Side-chain swaps in a minibinder against a mycobacterial DUF7373 lipoprotein

A glutamate in one strand of the target was the most distinctive residue at this site, because it offered the binder both a backbone to pair with and a negative charge in a neighbourhood of arginines. The target was a DUF7373 family lipoprotein from Mycobacterium sp., possibly a single domain of it, and the binder was a 79-residue miniprotein. All structures and all gains or losses in binding described here came from computation, and none was checked by experiment.

Target sequence: MQFEDNPITAAALFTAVGVRWVSERLTRVYEARDAAGAARIVDQFAGDTAGLAGITPTGAGVPGFPAAKCFGRADWTPTKQTITANRVWWHFKCIAQADRYAFLAFSDREQDVKQQISAQYRILAGE

Starting binder: SEKVEKFLKKLAKKAGPFAKIEIESFLSFLKKYGLEDEFEKELEIIKELEDFPPEILFQKVKFKILQKNNLVFKYKINN

In the starting model, binder residues Phe73, Tyr75 and Ile77 made backbone hydrogen bonds with that glutamate, Glu24, and with Val22 and Arg20 in the same target strand. Binder Lys62 formed a salt bridge with target Glu24, and binder Glu22 formed another with target Arg28. The binder's second and fourth helices also rested against the target's N-terminal residues, and the fourth reached target Trp89. Every swap below was made in the binder, and each variant was built on and compared with the current lead, the best design up to that point.

1. Gln59Lys with Asn70Glu was predicted to be very harmful. Binder Gln59 had rested against target Phe3, and binder Asn70 had hydrogen-bonded to target Arg25, but the variant could not be placed reliably on the target. Partly burying a lysine may have been costly, although neither swap was tested alone. The starting design remained the current lead.

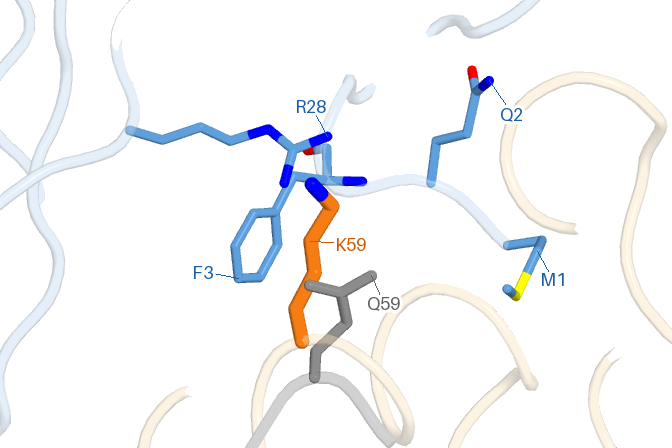
Gln59Lys is overlaid on the earlier pose, with the old side chain in gray, the new one in orange, and target Met1, Gln2, Phe3 and Arg28 in blue. Here and below, any dashes link polar atoms that lie close in one sampled model; a bond that most other predictions lack is treated as absent in the text.

2. Phe18Lys with Asp51Arg was predicted to be neutral. Binder Phe18 had touched target Ala11 and Phe14, whereas the lysine reached only Ala11. Binder position 51 lost its contact with target Lys80, while binder Pro53 gained one with target Ile83. Either the lost contacts mattered little or the changes offset each other, and neither swap was kept.

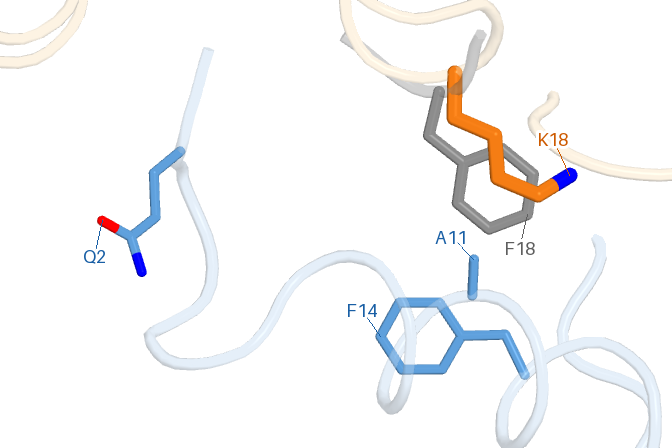
Phe18Lys is shown beside target Gln2, Ala11 and Phe14.

3. Gly16Ile with Ile77Leu was expected to give a much weaker binder. Binder Gly16 had made no lasting contact, while binder Ile77 had sat among target Phe14, Val19, Arg20 and Val22. No dependable complex emerged, so the contacts could not show whether one swap or the combination was responsible. The pair was dropped.

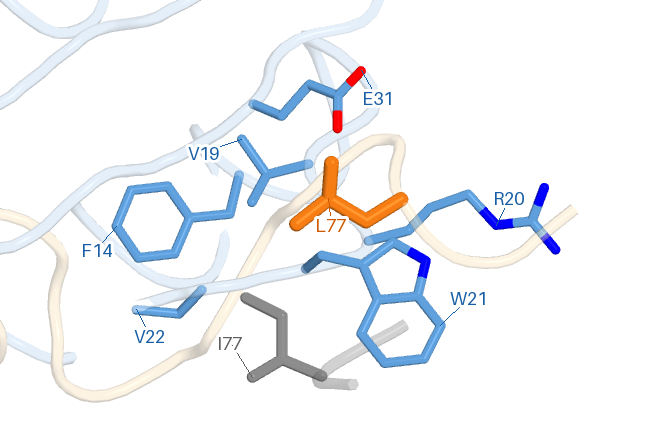
Ile77Leu is overlaid on the earlier pose among target Phe14, Val19, Arg20 and Val22.

4. Leu71Lys, Ile77Lys and Asn79His together made the design far less likely to bind, by the model. Binder Leu71 and Asn79 had only grazed the target, so Ile77 had the most to lose. Putting a charge into its largely nonpolar patch was a plausible cause, but with three swaps and no trustworthy pose, that remained an inference. The current lead was unchanged.

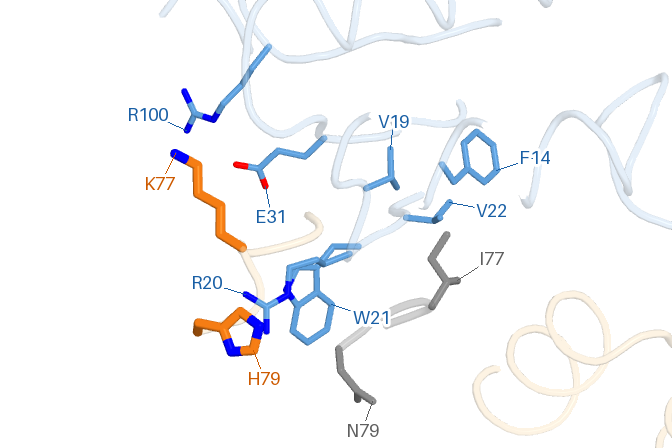
Ile77Lys and Asn79His are overlaid on the earlier pose near target Phe14, Val19, Arg20 and Trp21.

5. Gln59Met, Phe63Arg and Gln67Arg, all in the fourth helix, were predicted to be beneficial as a set. Binder Met59 kept the contact with target Phe3 and added target Trp89, as suits a flexible nonpolar side chain near aromatic rings. Binder Phe63 had only brushed the surface, but Arg63 formed a salt bridge with target Glu24. Binder Arg67, like the glutamine before it, just skimmed target Arg25 and Gln116. Elsewhere, binder Gly16 gained a backbone hydrogen bond with target Met1, and binder Ala19 and Glu22 met target Phe3. No single swap could take the credit, and all three went into the current lead.

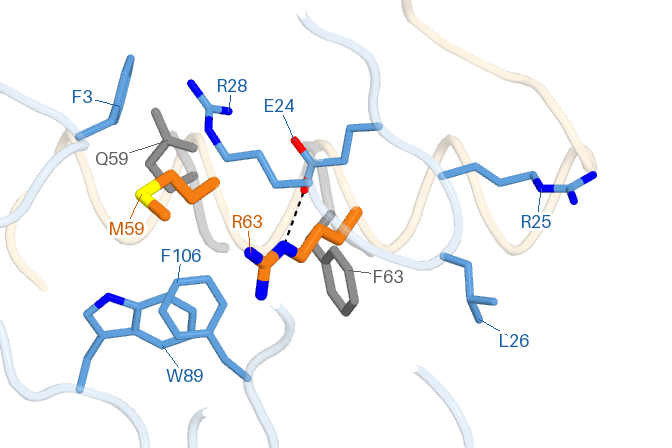
Phe63Arg and Gln59Met are shown with target Phe3, Glu24, Trp89 and Phe106.

6. With Gly16Ile alone, the design was predicted to bind more tightly. This binder loop position kept its backbone hydrogen bond with target Met1, and the new side chain lay against target Gln2 and Pro7. The gain probably came from covering surface that glycine could not reach. The swap was carried forward, although it had been half of the unfavorable pair in variant 3, on a different background.

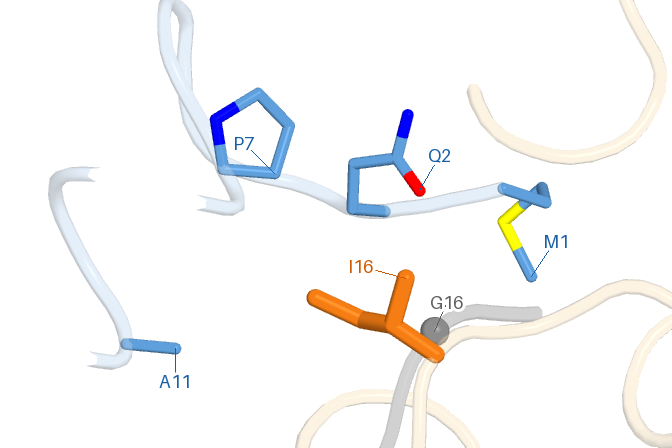
Gly16Ile is shown with target Met1, Gln2, Pro7 and Ala11.

7. Met59Gln, a return to the starting residue, was predicted to be strongly deleterious. Binder Met59 had touched both target Phe3 and Trp89, and without it the model found no convincing placement. That packing appeared to matter in this particular sequence, though the starting design had docked with glutamine there. The current lead retained methionine.

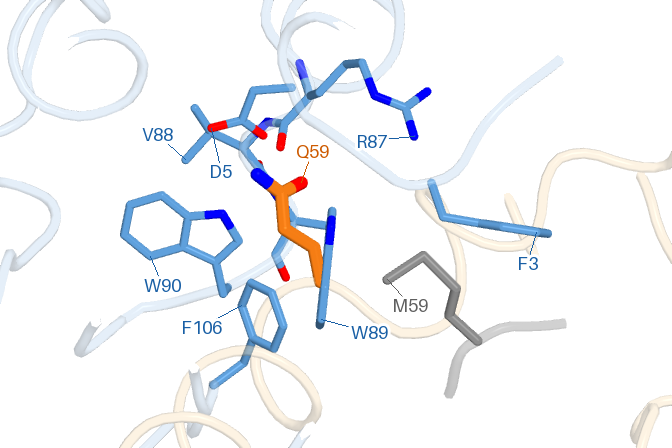
Met59Gln is overlaid on the earlier pose near target Phe3, Arg87, Trp89 and Phe106.

8. Ile77Leu on its own was predicted to be harmless. The leucine lost touch with target Phe14 but still met target Val19, Arg20 and Val22, and the backbone hydrogen bond to Arg20 survived. A nonpolar residue of the same size apparently did enough of the same job. Both swaps from variant 3 had now been tolerated singly in later backgrounds. With nothing gained, Ile77 stayed.

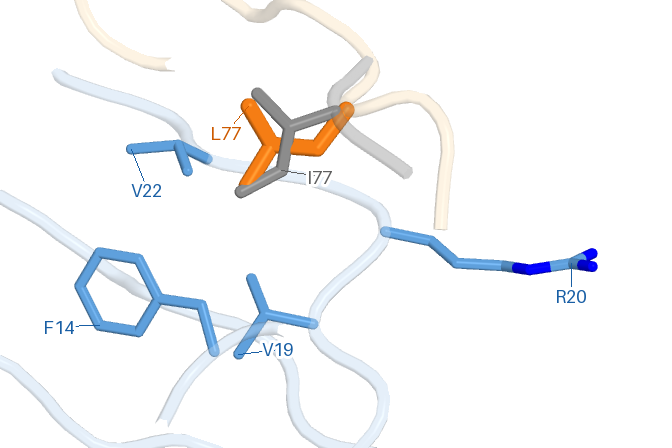
Ile77Leu is shown among target Phe14, Val19, Arg20 and Val22.

9. The variant with Ser25Asn and Leu66Ile was predicted to bind far more weakly. Binder Ser25 had no regular partner on the target, while binder Leu66 had leaned on target Glu24 and Arg25. Both sat in helices, where asparagine and β-branched isoleucine can be awkward, so local shape may have suffered. There was no reliable complex in which to check this, and both swaps were discarded.

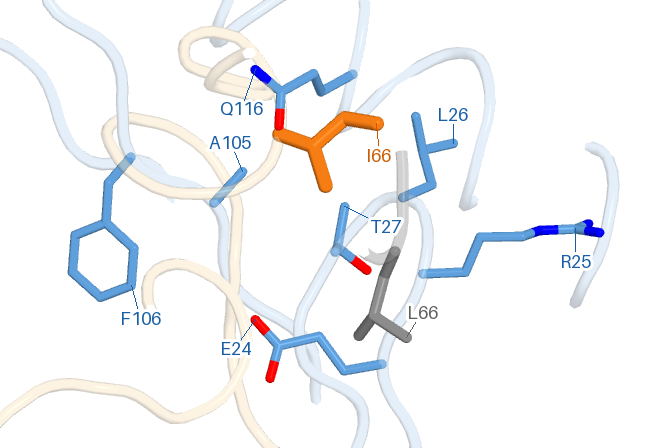
Leu66Ile is overlaid on the earlier pose beside target Glu24, Arg25 and Leu26.

10. Ile16Gly, Arg67Gln and Val72Ile were together predicted to be harmful. Glycine gave up the packing against target Gln2 and Pro7, undoing variant 6. In the current lead, binder Arg67 had come to hydrogen-bond with target Gln116 and the backbone of target Leu26, and glutamine made only glancing contact there. Binder position 72 shifted from target Arg25 to Ser23. The first two losses offered a likely explanation, and nothing was kept.

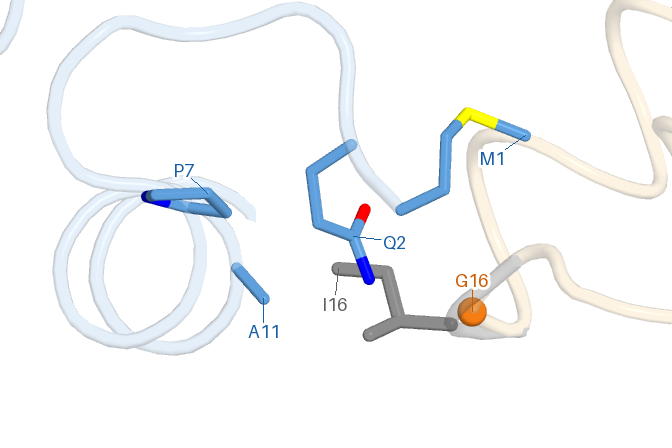
Ile16Gly is shown with target Met1, Gln2, Pro7 and Ala11.

11. Glu48Lys left the design much less likely to bind, by the model. Binder Glu48, in the third helix, had no persistent contact with the target, yet the variant had no dependable pose. The contacts did not explain this. Reversing a charge in an already lysine-rich binder might have disturbed its own fold. Glutamate stayed.

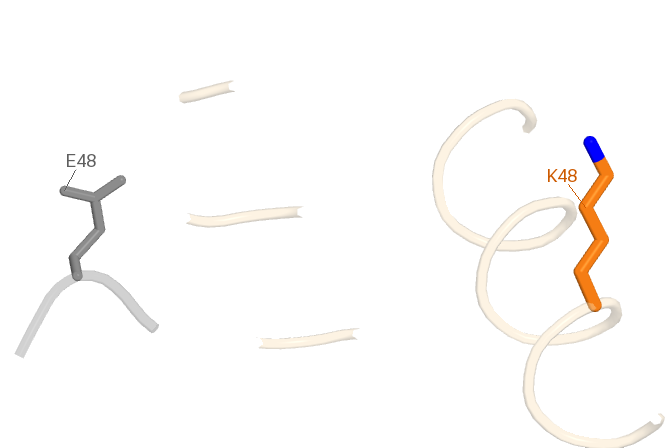
Glu48Lys is overlaid on the earlier pose, with no target residue close enough to draw.

12. Ile23Ala with Phe73Ile was expected to be a far weaker binder. Binder Ile23 had rested on target Met1 and Phe3, and binder Phe73 had paired its backbone with target Glu24. Alanine would remove packing, and isoleucine might change how the binder's strand was supported, but the variant could not be docked with confidence and the effects were not separated. The pair was set aside.

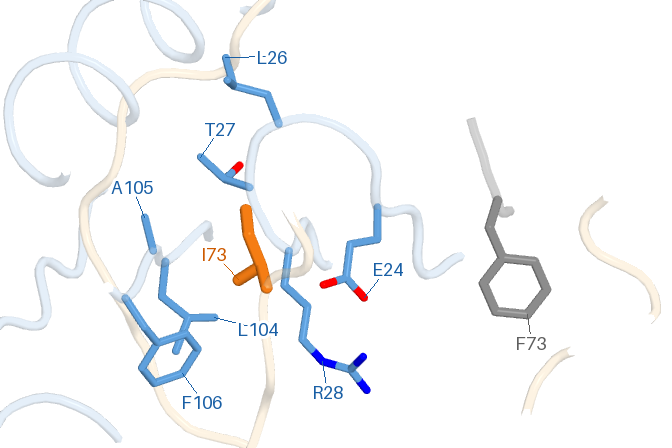
Phe73Ile is overlaid on the earlier pose near target Glu24, Leu26, Arg28 and Phe106.

13. Ile16Gln, Pro53Leu and Arg63His were predicted to be deleterious in combination. Binder Gln16 kept the backbone bond to target Met1 but not the packing on target Gln2 and Pro7. Binder Leu53 and its neighbour Phe52 both came away from target Ile83, and binder Asp51 left target Lys80. Binder Arg63, which by then hydrogen-bonded to the backbone of target Phe106, gave way to a histidine lying against target Trp89. Losing proline may have loosened its loop, but any of the swaps could have contributed. None was retained.

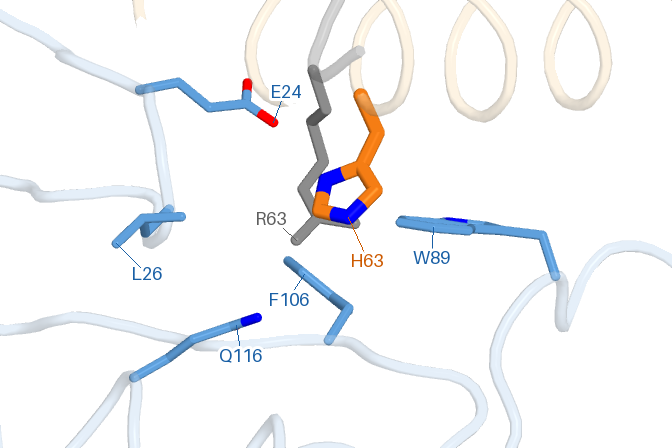
Arg63His is shown with target Glu24, Leu26, Trp89, Phe106 and Gln116.

14. Phe18Asn with Met59Gln was predicted to be helpful. Binder Phe18 had lain against target Phe14, which the asparagine only grazed, and binder Gln59 kept target Phe3 but lost Trp89. Binder Leu11 also left target Met1, and binder Ala19 and Glu22 left target Phe3. The one gain was a hydrogen bond from binder Asn78 to the backbone of target Phe14. These contacts explained the outcome poorly, especially as Met59Gln alone had been so costly in variant 7. Removing the bulky ring perhaps let the binder settle in a way that no longer depended on methionine. This variant became the current lead.

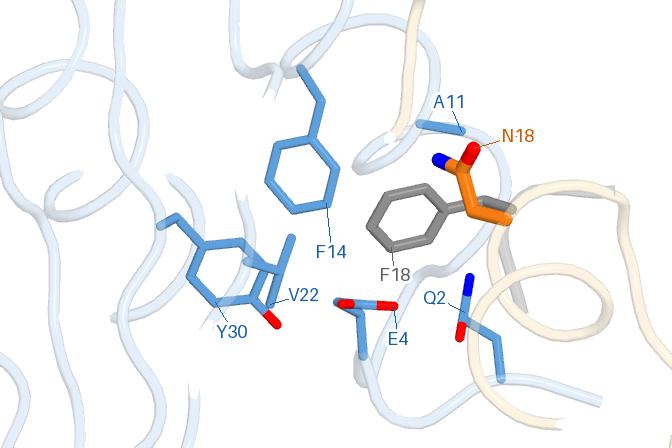
Phe18Asn is shown near target Gln2, Ala11 and Phe14.

15. Ile65Val was predicted to be neutral. Neither side chain at this fourth-helix position made steady contact with the target, which probably explained why losing a methyl group mattered so little. Binder Arg67 picked up a hydrogen bond to the backbone of target Arg25 without any clear benefit, and the swap was not adopted.

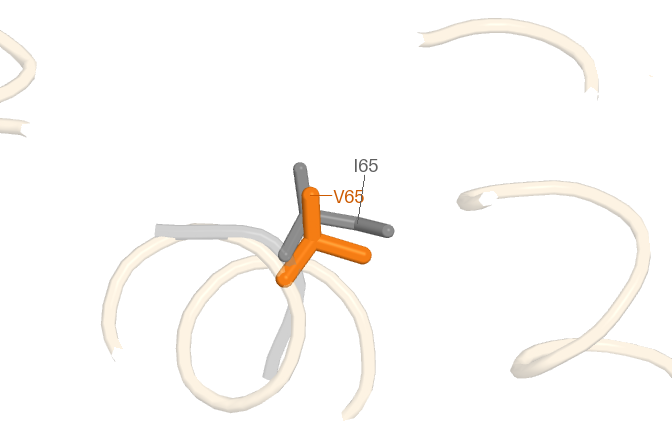
Ile65Val is shown with no target residue near enough to draw.

16. With Ile56Val, Arg67Asp and Ile77Gln, the design was predicted to bind much more weakly. Binder Val56 still touched target Trp89, but Asp67 lost the hydrogen bonds to target Leu26 and Gln116. Binder Gln77 kept its backbone bond to target Arg20 and met target Val19 and Val22, while losing the packing on Phe14 and Arg20. Binder Lys14, Lys76 and Asn78 also lost contacts with target Met1, Arg20 and Phe14, respectively. A short acid at 67 and a polar residue at 77 were the likelier culprits, and the current lead stood.

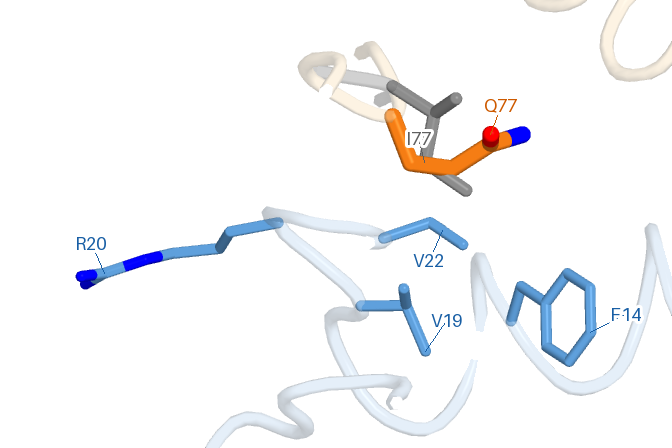
Ile77Gln is shown among target Phe14, Val19, Arg20 and Val22.

17. Arg67Glu alone was expected to give a weaker binder. The hydrogen bonds to target Gln116 and the Leu26 backbone disappeared, and the glutamate found no stable partner. Binder Lys14 also lost its backbone bond with target Met1. Arginine's reach and hydrogen-bond donors seemed to be what this spot favored, consistent with the glutamine and aspartate in variants 10 and 16. Arg67 was retained.

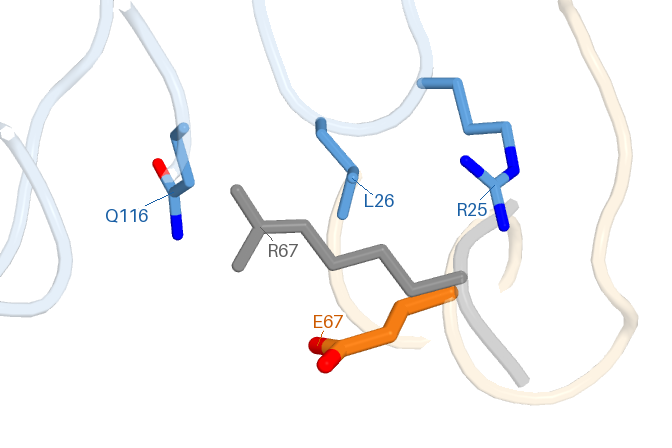
Arg67Glu is shown with target Arg25, Leu26 and Gln116.

The best design overall was variant 14, which had a confidently modelled interface and was predicted to bind far more tightly than the start. It carried Gly16Ile, Phe18Asn, Phe63Arg and Gln67Arg, with position 59 back at its original glutamine.

Final binder: SEKVEKFLKKLAKKAIPNAKIEIESFLSFLKKYGLEDEFEKELEIIKELEDFPPEILFQKVKRKILRKNNLVFKYKINN

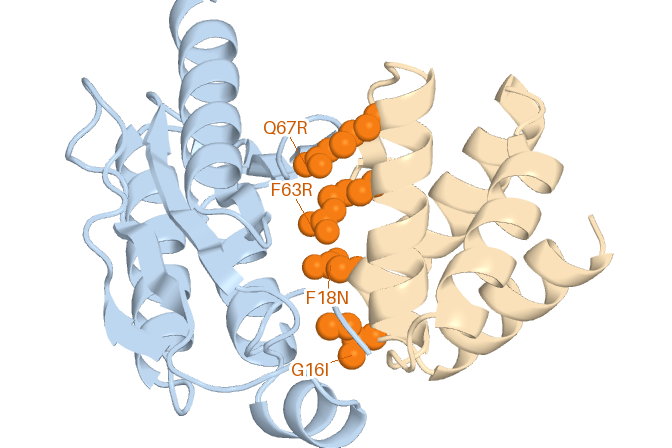
The final complex is shown with the target in pale blue, the binder in pale orange, and the side chains that differ from the start as orange spheres.

The predictions favored a binder whose residues 73 to 77 paired with the target strand from Arg20 to Glu24, with isoleucine or leucine at binder position 77 on the nonpolar patch around target Val19. They also favored isoleucine at binder position 16 against target Gln2 and Pro7, and arginine at 67 reaching target Leu26 and Gln116. Binder Arg63 belonged to a beneficial set but was never isolated. The salt bridges from binder Glu22 to target Arg28 and from binder Lys62 to target Glu24 were present in both the starting and final models, though untested. Binder position 59, beside target Phe3, depended on context: methionine was favored in the improved design carrying Phe18, while glutamine worked alongside Asn18.

The predictions argued against an acid at binder position 67 and a lysine at 48. Less directly, since they came in combined swaps, the things to avoid also included a charged or polar residue at 77, glycine or glutamine at 16, and replacing binder Ile23, Pro53, Leu66 or Phe73.